Side-chain replacements in a minibinder against a DUF305 domain-containing protein

The target was a DUF305 domain-containing protein from Actinomycetota.

Target sequence: MFAQSMIPHHQQAIDMSNMAVKNSSSPEVKKLAKGIIAAQGKEIAQLKYWLTASKSSMTMGHDMGMGGMLTKNELAALKKLKGGKIDTAFLQAMIAHHEGALEMVAMLNGSKNSEAKKIATDILKGQSAEINLMKKLLAKNK

Starting binder: SGESEEERRRRILDKAFAIAGVADVMKQYGLDYEEAIYELELSDDELYAVVDVLVGMGVPPAVPLLEIFRDLLRFFPGLAEAVRLAEDFIRRHQ

Modelled complex:
Amino acid sequence: MFAQSMIPHHQQAIDMSNMAVKNSSSPEVKKLAKGIIAAQGKEIAQLKYWLTASKSSMTMGHDMGMGGMLTKNELAALKKLKGGKIDTAFLQAMIAHHEGALEMVAMLNGSKNSEAKKIATDILKGQSAEINLMKKLLAKNK
Amino acid sequence: SGESEEERRRRILDKAFAIAGVADVMKQYGLDYEEAIYELELSDDELYAVVDVLVGMGVPPAVPLLEIFRDLLRFFPGLAEAVRLAEDFIRRHQ
Repeated sequence: MFAQSMIPHHQQAIDMSNMAVKNSSSPEVKKLAKGIIAAQGKEIAQLKYWLTASKSSMTMGHDMGMGGMLTKNELAALKKLKGGKIDTAFLQAMIAHHEGALEMVAMLNGSKNSEAKKIATDILKGQSAEINLMKKLLAKNK
Repeated sequence: SGESEEERRRRILDKAFAIAGVADVMKQYGLDYEEAIYELELSDDELYAVVDVLVGMGVPPAVPLLEIFRDLLRFFPGLAEAVRLAEDFIRRHQ
């Protein structure tokens, strides 16, 4: 359940970050976005491997909460922005998106699976650090 | 430097996932792979160790690993030997 929800959540973060890499004029925002792509891609590979190796049920009983996800319209609107406008919109949207991932990680609090706990801990640490950096860049753009 | 074998295996596995993830993203978006690799801080020895881990990670998903290695060869010509090893592994286990 966790991996089935987190994988599409991470994929949207990659999609948003690709828009920033292409349309931002800020070297710092582009570097951050490339870093998010690399970290999210690694975590997707880990989650996919864990699903295959566990051979557990992959069927979701219900949504686990997809907090911070952009709708199709919001994503299309982000894609159209360039320069400083995409910088601000991307940073604001990605902070909320990452906070949604932290909420999903919190749902594993009672998990007995040691691999799920490790993946969740790595996500918590990495995405918290990225939130802090994004807030710093957002403040700098004022 | 005092790293246990289990700790080394986990570290190499983490790098293997990082390589696989970057390769998948590059297939999707054509992103600059060299910059992403620099952020992984891979040494040549670590790159070979990553290949060994990916080959040995899992019976039986060796075919997806081979496809990942072939895609990476466009960016790391030095992986040609690792691709041959992965191909031999798949052949022996079919």

All structures and binding outcomes here were computed by a model, and none were measured.

1. The first round applied V59R/P61E to a loop and helix 4 of the starting binder, which had no reliable placement and so no assignable contacts. The variant was predicted to bind far better and became the template, the best design so far. R59 hydrogen-bonded to the backbone of target Y49 and lay against target Y49 and W50, while E61 also met that tyrosine. Arginine can cover aromatic rings while donating hydrogen bonds, which may have anchored the binder, though neither replacement was tested alone.

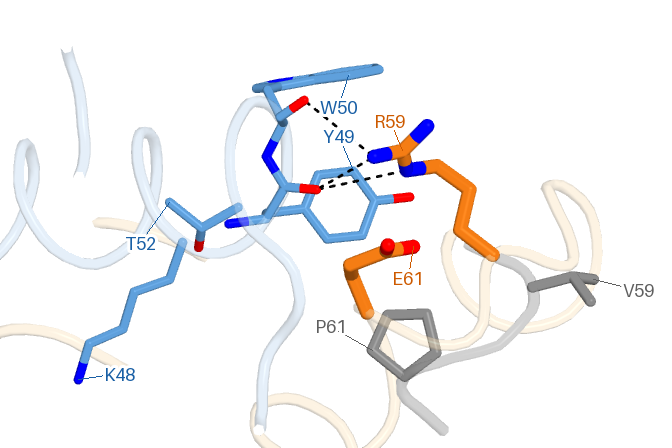
V59R/P61E near target Y49 and W50, with old side chains gray, new ones orange and target residues blue. Each close-up shows one of several predicted models, with close polar atoms joined by dashes; the text follows the consensus of the predictions, so the two can differ.

2. R59K/L65K replaced that arginine and a helix 4 leucine resting on target Y49. The predicted effect was strongly negative, with no dependable pose. Lysine keeps arginine's charge but lacks its flat guanidinium group, and at 65 it put a charge on a greasy contact. Either could have been responsible.

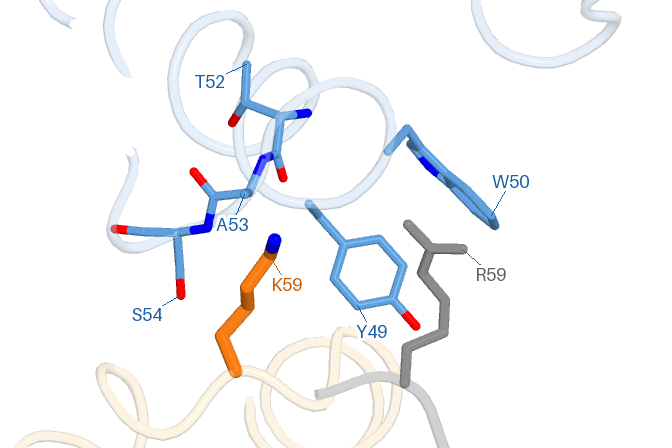
R59K beside target Y49 and W50.

3. F17D/Y29Q/L65I changed three contact residues. F17, in helix 1, sat against target A45, Q46, Y49 and W50; Y29 hydrogen-bonded to target D15 and touched target N18; L65 met target Y49. By the score this was far inferior, and the binder could not be placed. Aspartate in an aromatic patch was a plausible, unconfirmed culprit.

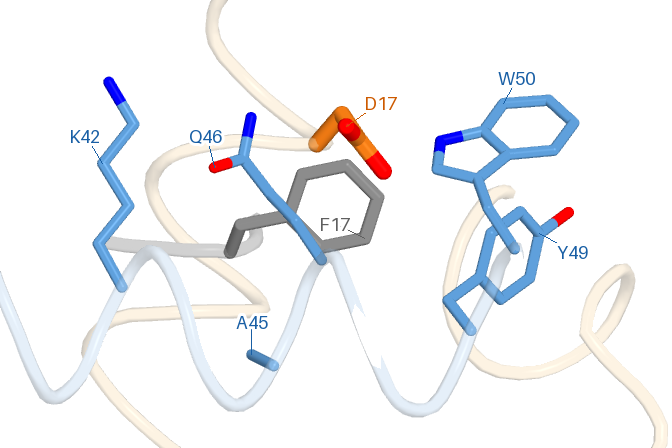
F17D among target A45, Q46, Y49 and W50.

4. In D14L/L65Q, the original helix 1 aspartate formed a salt bridge with target K42, and the leucine contacted target Y49. Binding was predicted to be much worse, with no settled pose. Leucine cannot pair with a lysine's charge, and glutamine is more polar than leucine, so both sites may have suffered.

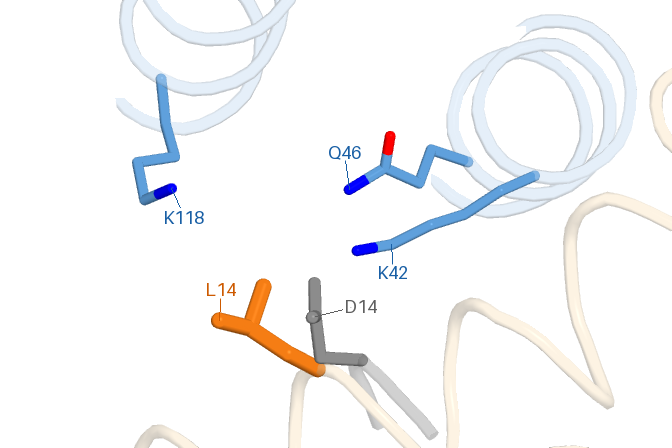
D14L near target K42 and Q46.

5. Y29F/L31S/L54K removed the hydroxyl from the tyrosine beside target D15 and N18, changed a loop leucine without stable target contacts, and replaced a helix 3 leucine lying on target Y49. The result was far inferior by the score, and its placement was uncertain. A lost hydrogen bond or a charge beside the target's ring could explain it.

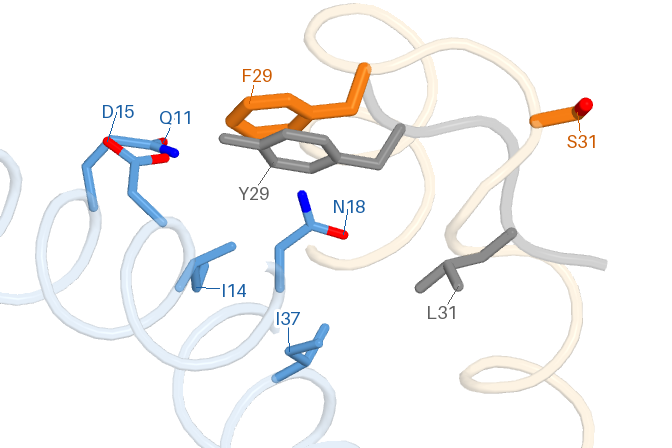
Y29F/L31S with target I14, D15 and N18.

6. Next came F17I/E35R/M57F. F17 lay by target Y49 and W50, E35 in helix 2 had no persistent contact, and M57 in helix 3 leaned on target W50. The predicted effect was sharply negative and no reliable complex emerged. Both contact positions stayed hydrophobic, so shape may have mattered, although the charge reversal at 35 confounded the comparison.

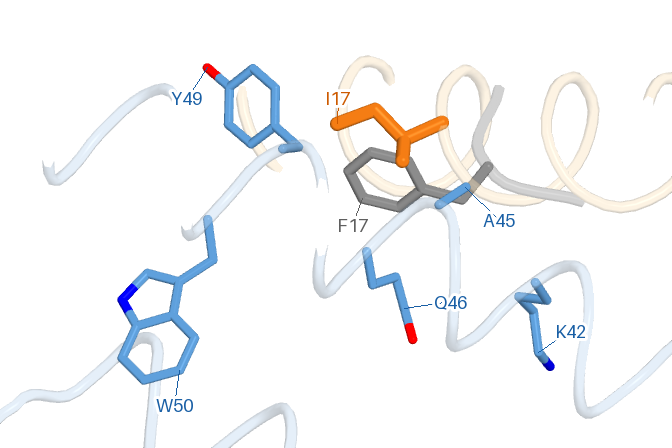
F17I facing target A45, Q46, Y49 and W50.

7. L54Y/E61I altered two residues that touched target Y49. The model predicted far worse binding and found no convincing pose. Tyrosine may have crowded the site, or isoleucine may have suited the start of helix 4 less well than glutamate.

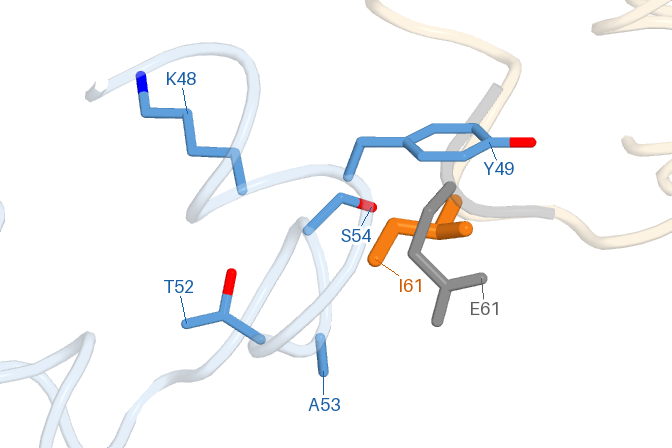
E61I near target K48, Y49 and T52.

8. Q28A/Y38R replaced a helix 1 glutamine hydrogen-bonded to target Q11 and a helix 2 tyrosine with no lasting target contact. The variant was inferior by the score. Neither new residue engaged the target steadily. Alanine cannot make the side-chain hydrogen bond, the simplest explanation, although R38 could have acted indirectly.

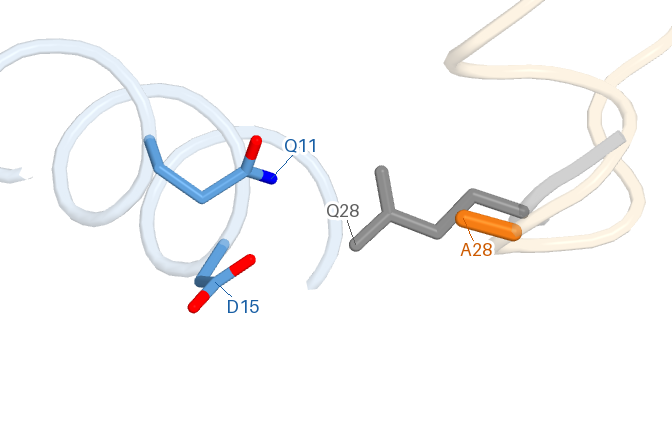
Q28A opposite target Q11 and D15.

9. A18D/A20I/G21N enlarged three small helix 1 residues. A18 rested on target K42, A20 grazed target A45, and G21 lightly touched target G41, K42 and A45. The predicted effect was heavily negative, leaving no trustworthy pose. The helices probably approached too closely here for larger side chains, even an aspartate that might have paired with the lysine.

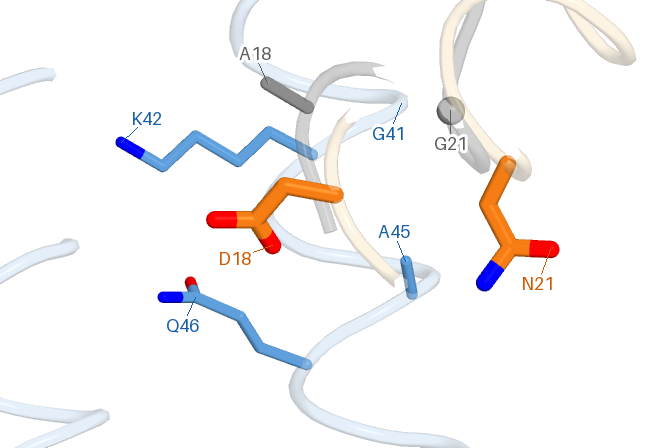
A18D and G21N against target G41, K42 and A45.

10. D14T/Y29L/A62V changed the partners of target K42 and D15, plus a helix 4 alanine that brushed target Y49. It was predicted to bind much worse and had no clear placement. Threonine lacks the charge and leucine the hydrogen-bonding group of their predecessors, so two polar links were presumably forfeited together.

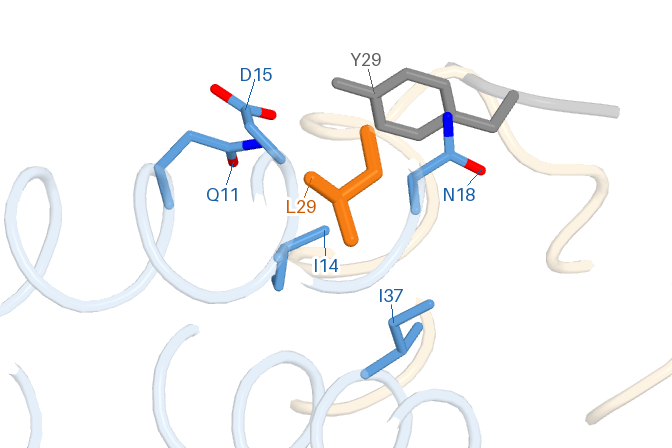
Y29L near target I14, D15 and N18.

11. With L13E/Y29W, the residues replaced were a helix 1 leucine against target W50 and the tyrosine bonded to target D15. The score rated this far inferior, and the pose was unresolved. Glutamate likely made a poor cover for the target's indole, and tryptophan may have been too bulky at 29.

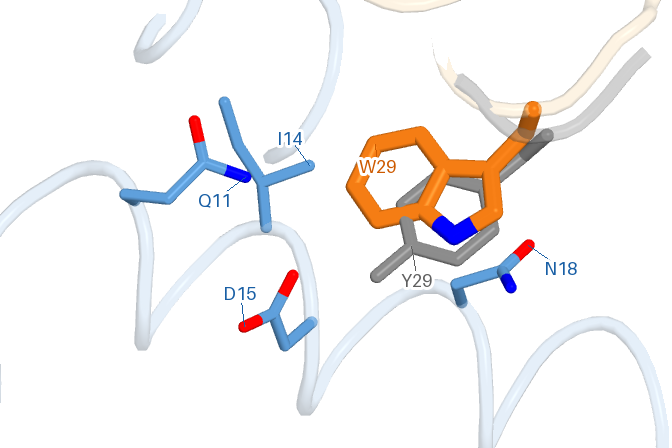
Y29W beside target Q11, I14, D15 and N18.

12. V25A/L31E/L73A trimmed a helix 1 valine nestled against target I14 and I37 and changed two leucines, in a loop and helix 4, without regular target contacts. The predicted effect was positive, and this became the template. A25 only skimmed target I37, and E31 and A73 made no steady contact, but binder Y33 gained a hydrogen bond to target N18 and contact with target I37. A shift in seating may have helped; the contacts did not reveal which replacement mattered.

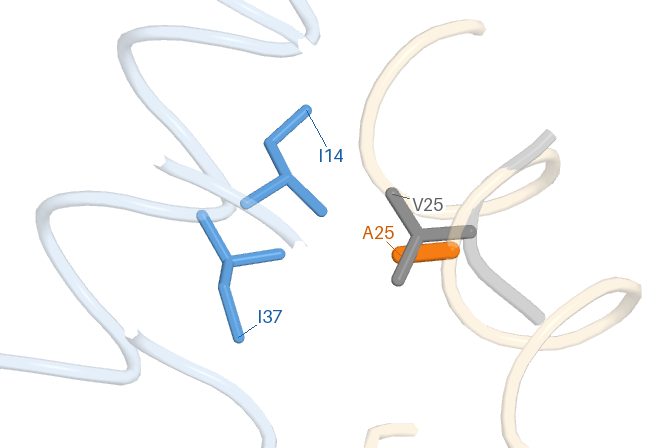
V25A facing target I14 and I37.

13. E41D/R59E shortened a loop glutamate with no steady target partner and reversed the charge of the arginine on target Y49 and W50. Predicted binding was worse. E59 hardly reached target Y49, the backbone hydrogen bond disappeared, and binder L54 and M57 lost their contacts with the two rings. Arginine had probably helped hold this region together.

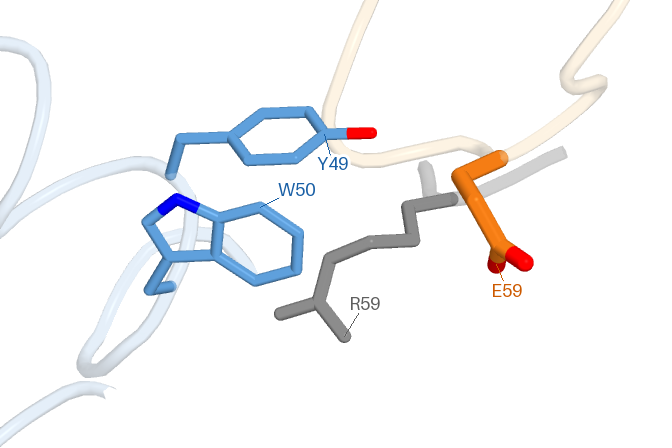
R59E next to target Y49 and W50.

14. R59D/P77S replaced the same arginine and a loop proline with no consistent target contact. This proved far inferior by the score. D59 touched and hydrogen-bonded to target Y49, and binder L13 gained contact with target W50, but binder V22, L54 and M57 came off target A38, Y49 and W50, respectively. Aspartate seemed too short to span both rings, and losing proline may also have loosened the binder.

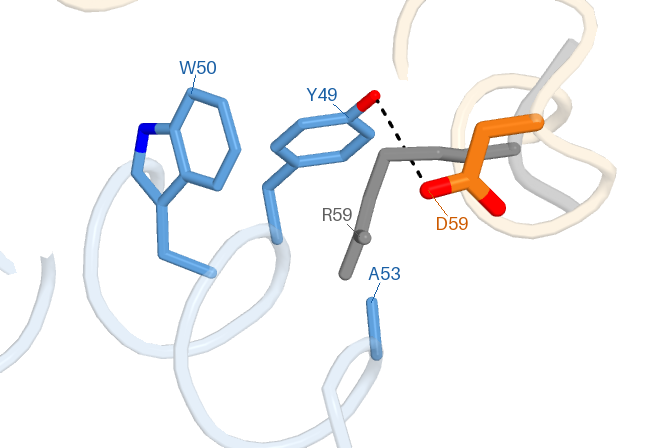
R59D near target Y49, W50 and A53.

15. A25V/Y29N restored valine where alanine had skimmed target I37, and replaced the tyrosine then touching target I14, D15 and N18, with a hydrogen bond to D15. The variant was predicted to bind better and took over as template. V25 again met target I14 and I37, N29 hydrogen-bonded to target N18, and binder L13 gained contacts with target Y49 and W50. Binder Y33 and L54 lost their contacts. Restored packing and a compact polar partner plausibly outweighed those losses. Tyrosine at 29 was evidently dispensable, so earlier declines could not simply be blamed on its removal.

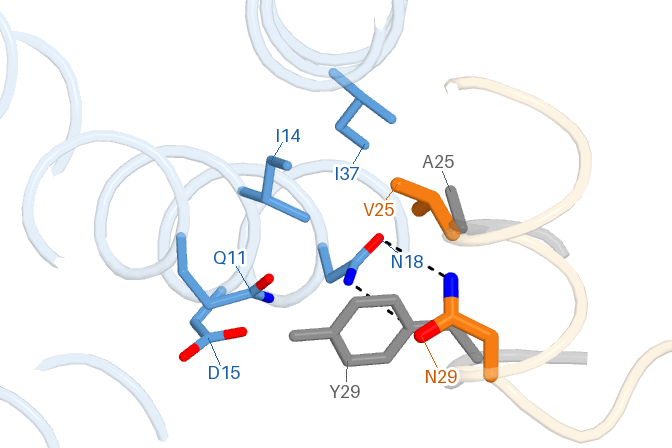
A25V/Y29N with target I14, D15, N18 and I37.

16. V25N/R59E put an amide in place of the valine on target I14 and I37, and an acid in place of the arginine on target Y49 and W50. The predicted effect was negative. N25 hydrogen-bonded to target N18 and still touched I37, but no longer I14. E59 again scarcely met target Y49, and binder V22 left target A38. One new hydrogen bond apparently could not offset these losses.

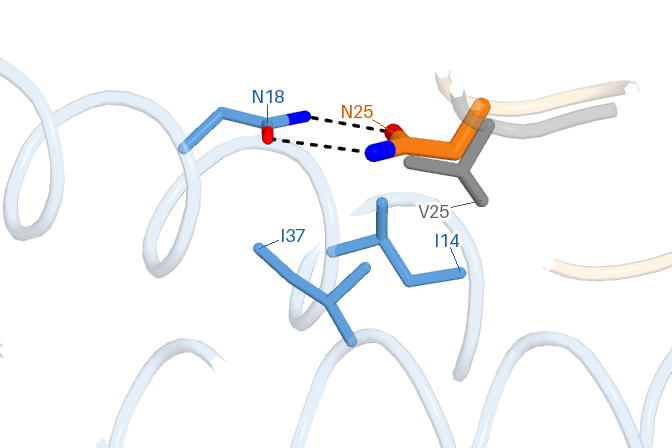
V25N among target I14, N18 and I37.

17. D14Y/F17M/R59Y replaced the salt-bridge partner of target K42 and two residues covering target Y49 and W50. Much worse binding was predicted, without a credible pose. Losing a charge pair, a rigid ring and arginine's backbone bond together was probably too much, though their shares were unknown.

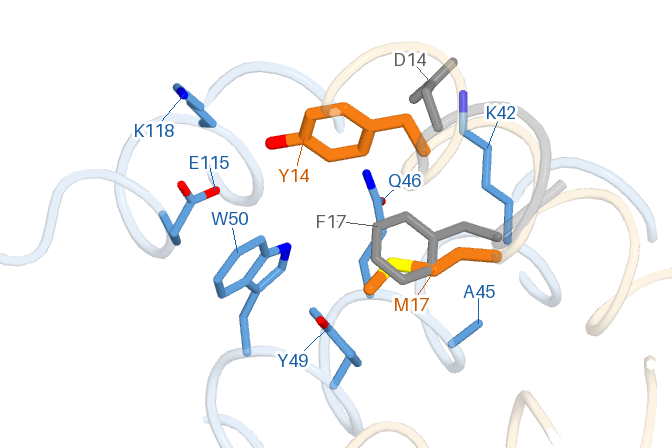
D14Y and F17M near target K42, Q46, Y49 and W50.

The best design came from round 15 and carried Y29N/L31E/V59R/P61E/L73A relative to the start. It was predicted to bind far better than the starting binder, with a confidently modelled interface.

Final binder: SGESEEERRRRILDKAFAIAGVADVMKQNGEDYEEAIYELELSDDELYAVVDVLVGMGRPEAVPLLEIFRDLARFFPGLAEAVRLAEDFIRRHQ

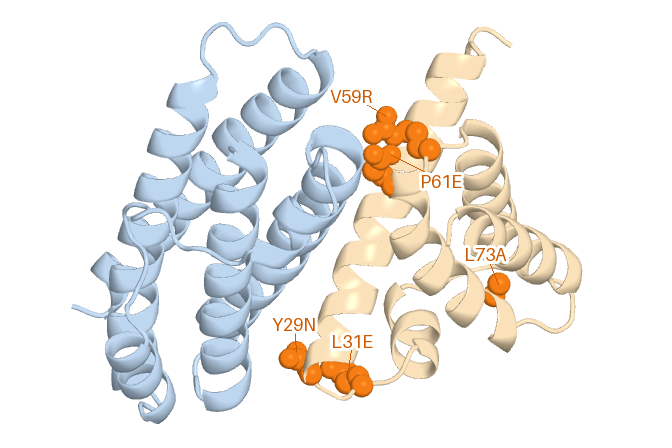
The final complex, with the target pale blue, the binder pale orange and side chains differing from the start as orange spheres.

The predictions favored covering target Y49 and W50 with binder R59, F17 and L13, supported on the tyrosine by binder M57, E61 and L65. Along binder helix 1, they favored aspartate at 14 for target K42, small residues at 18, 20 and 21, and valines at 22 for target A38 and at 25 for target I14 and I37. Binder Q28 and N29 supplied amide hydrogen bonds to target Q11 and N18. Binder R10 paired with target E115, although it also lay near the like-charged target K118 and was never varied.

The predictions disfavored acids at binder position 59, new charges at the hydrophobic contacts, loss of the salt bridge at 14 and added bulk where the helices met. Because every round combined replacements, these preferences remained inferences about individual positions.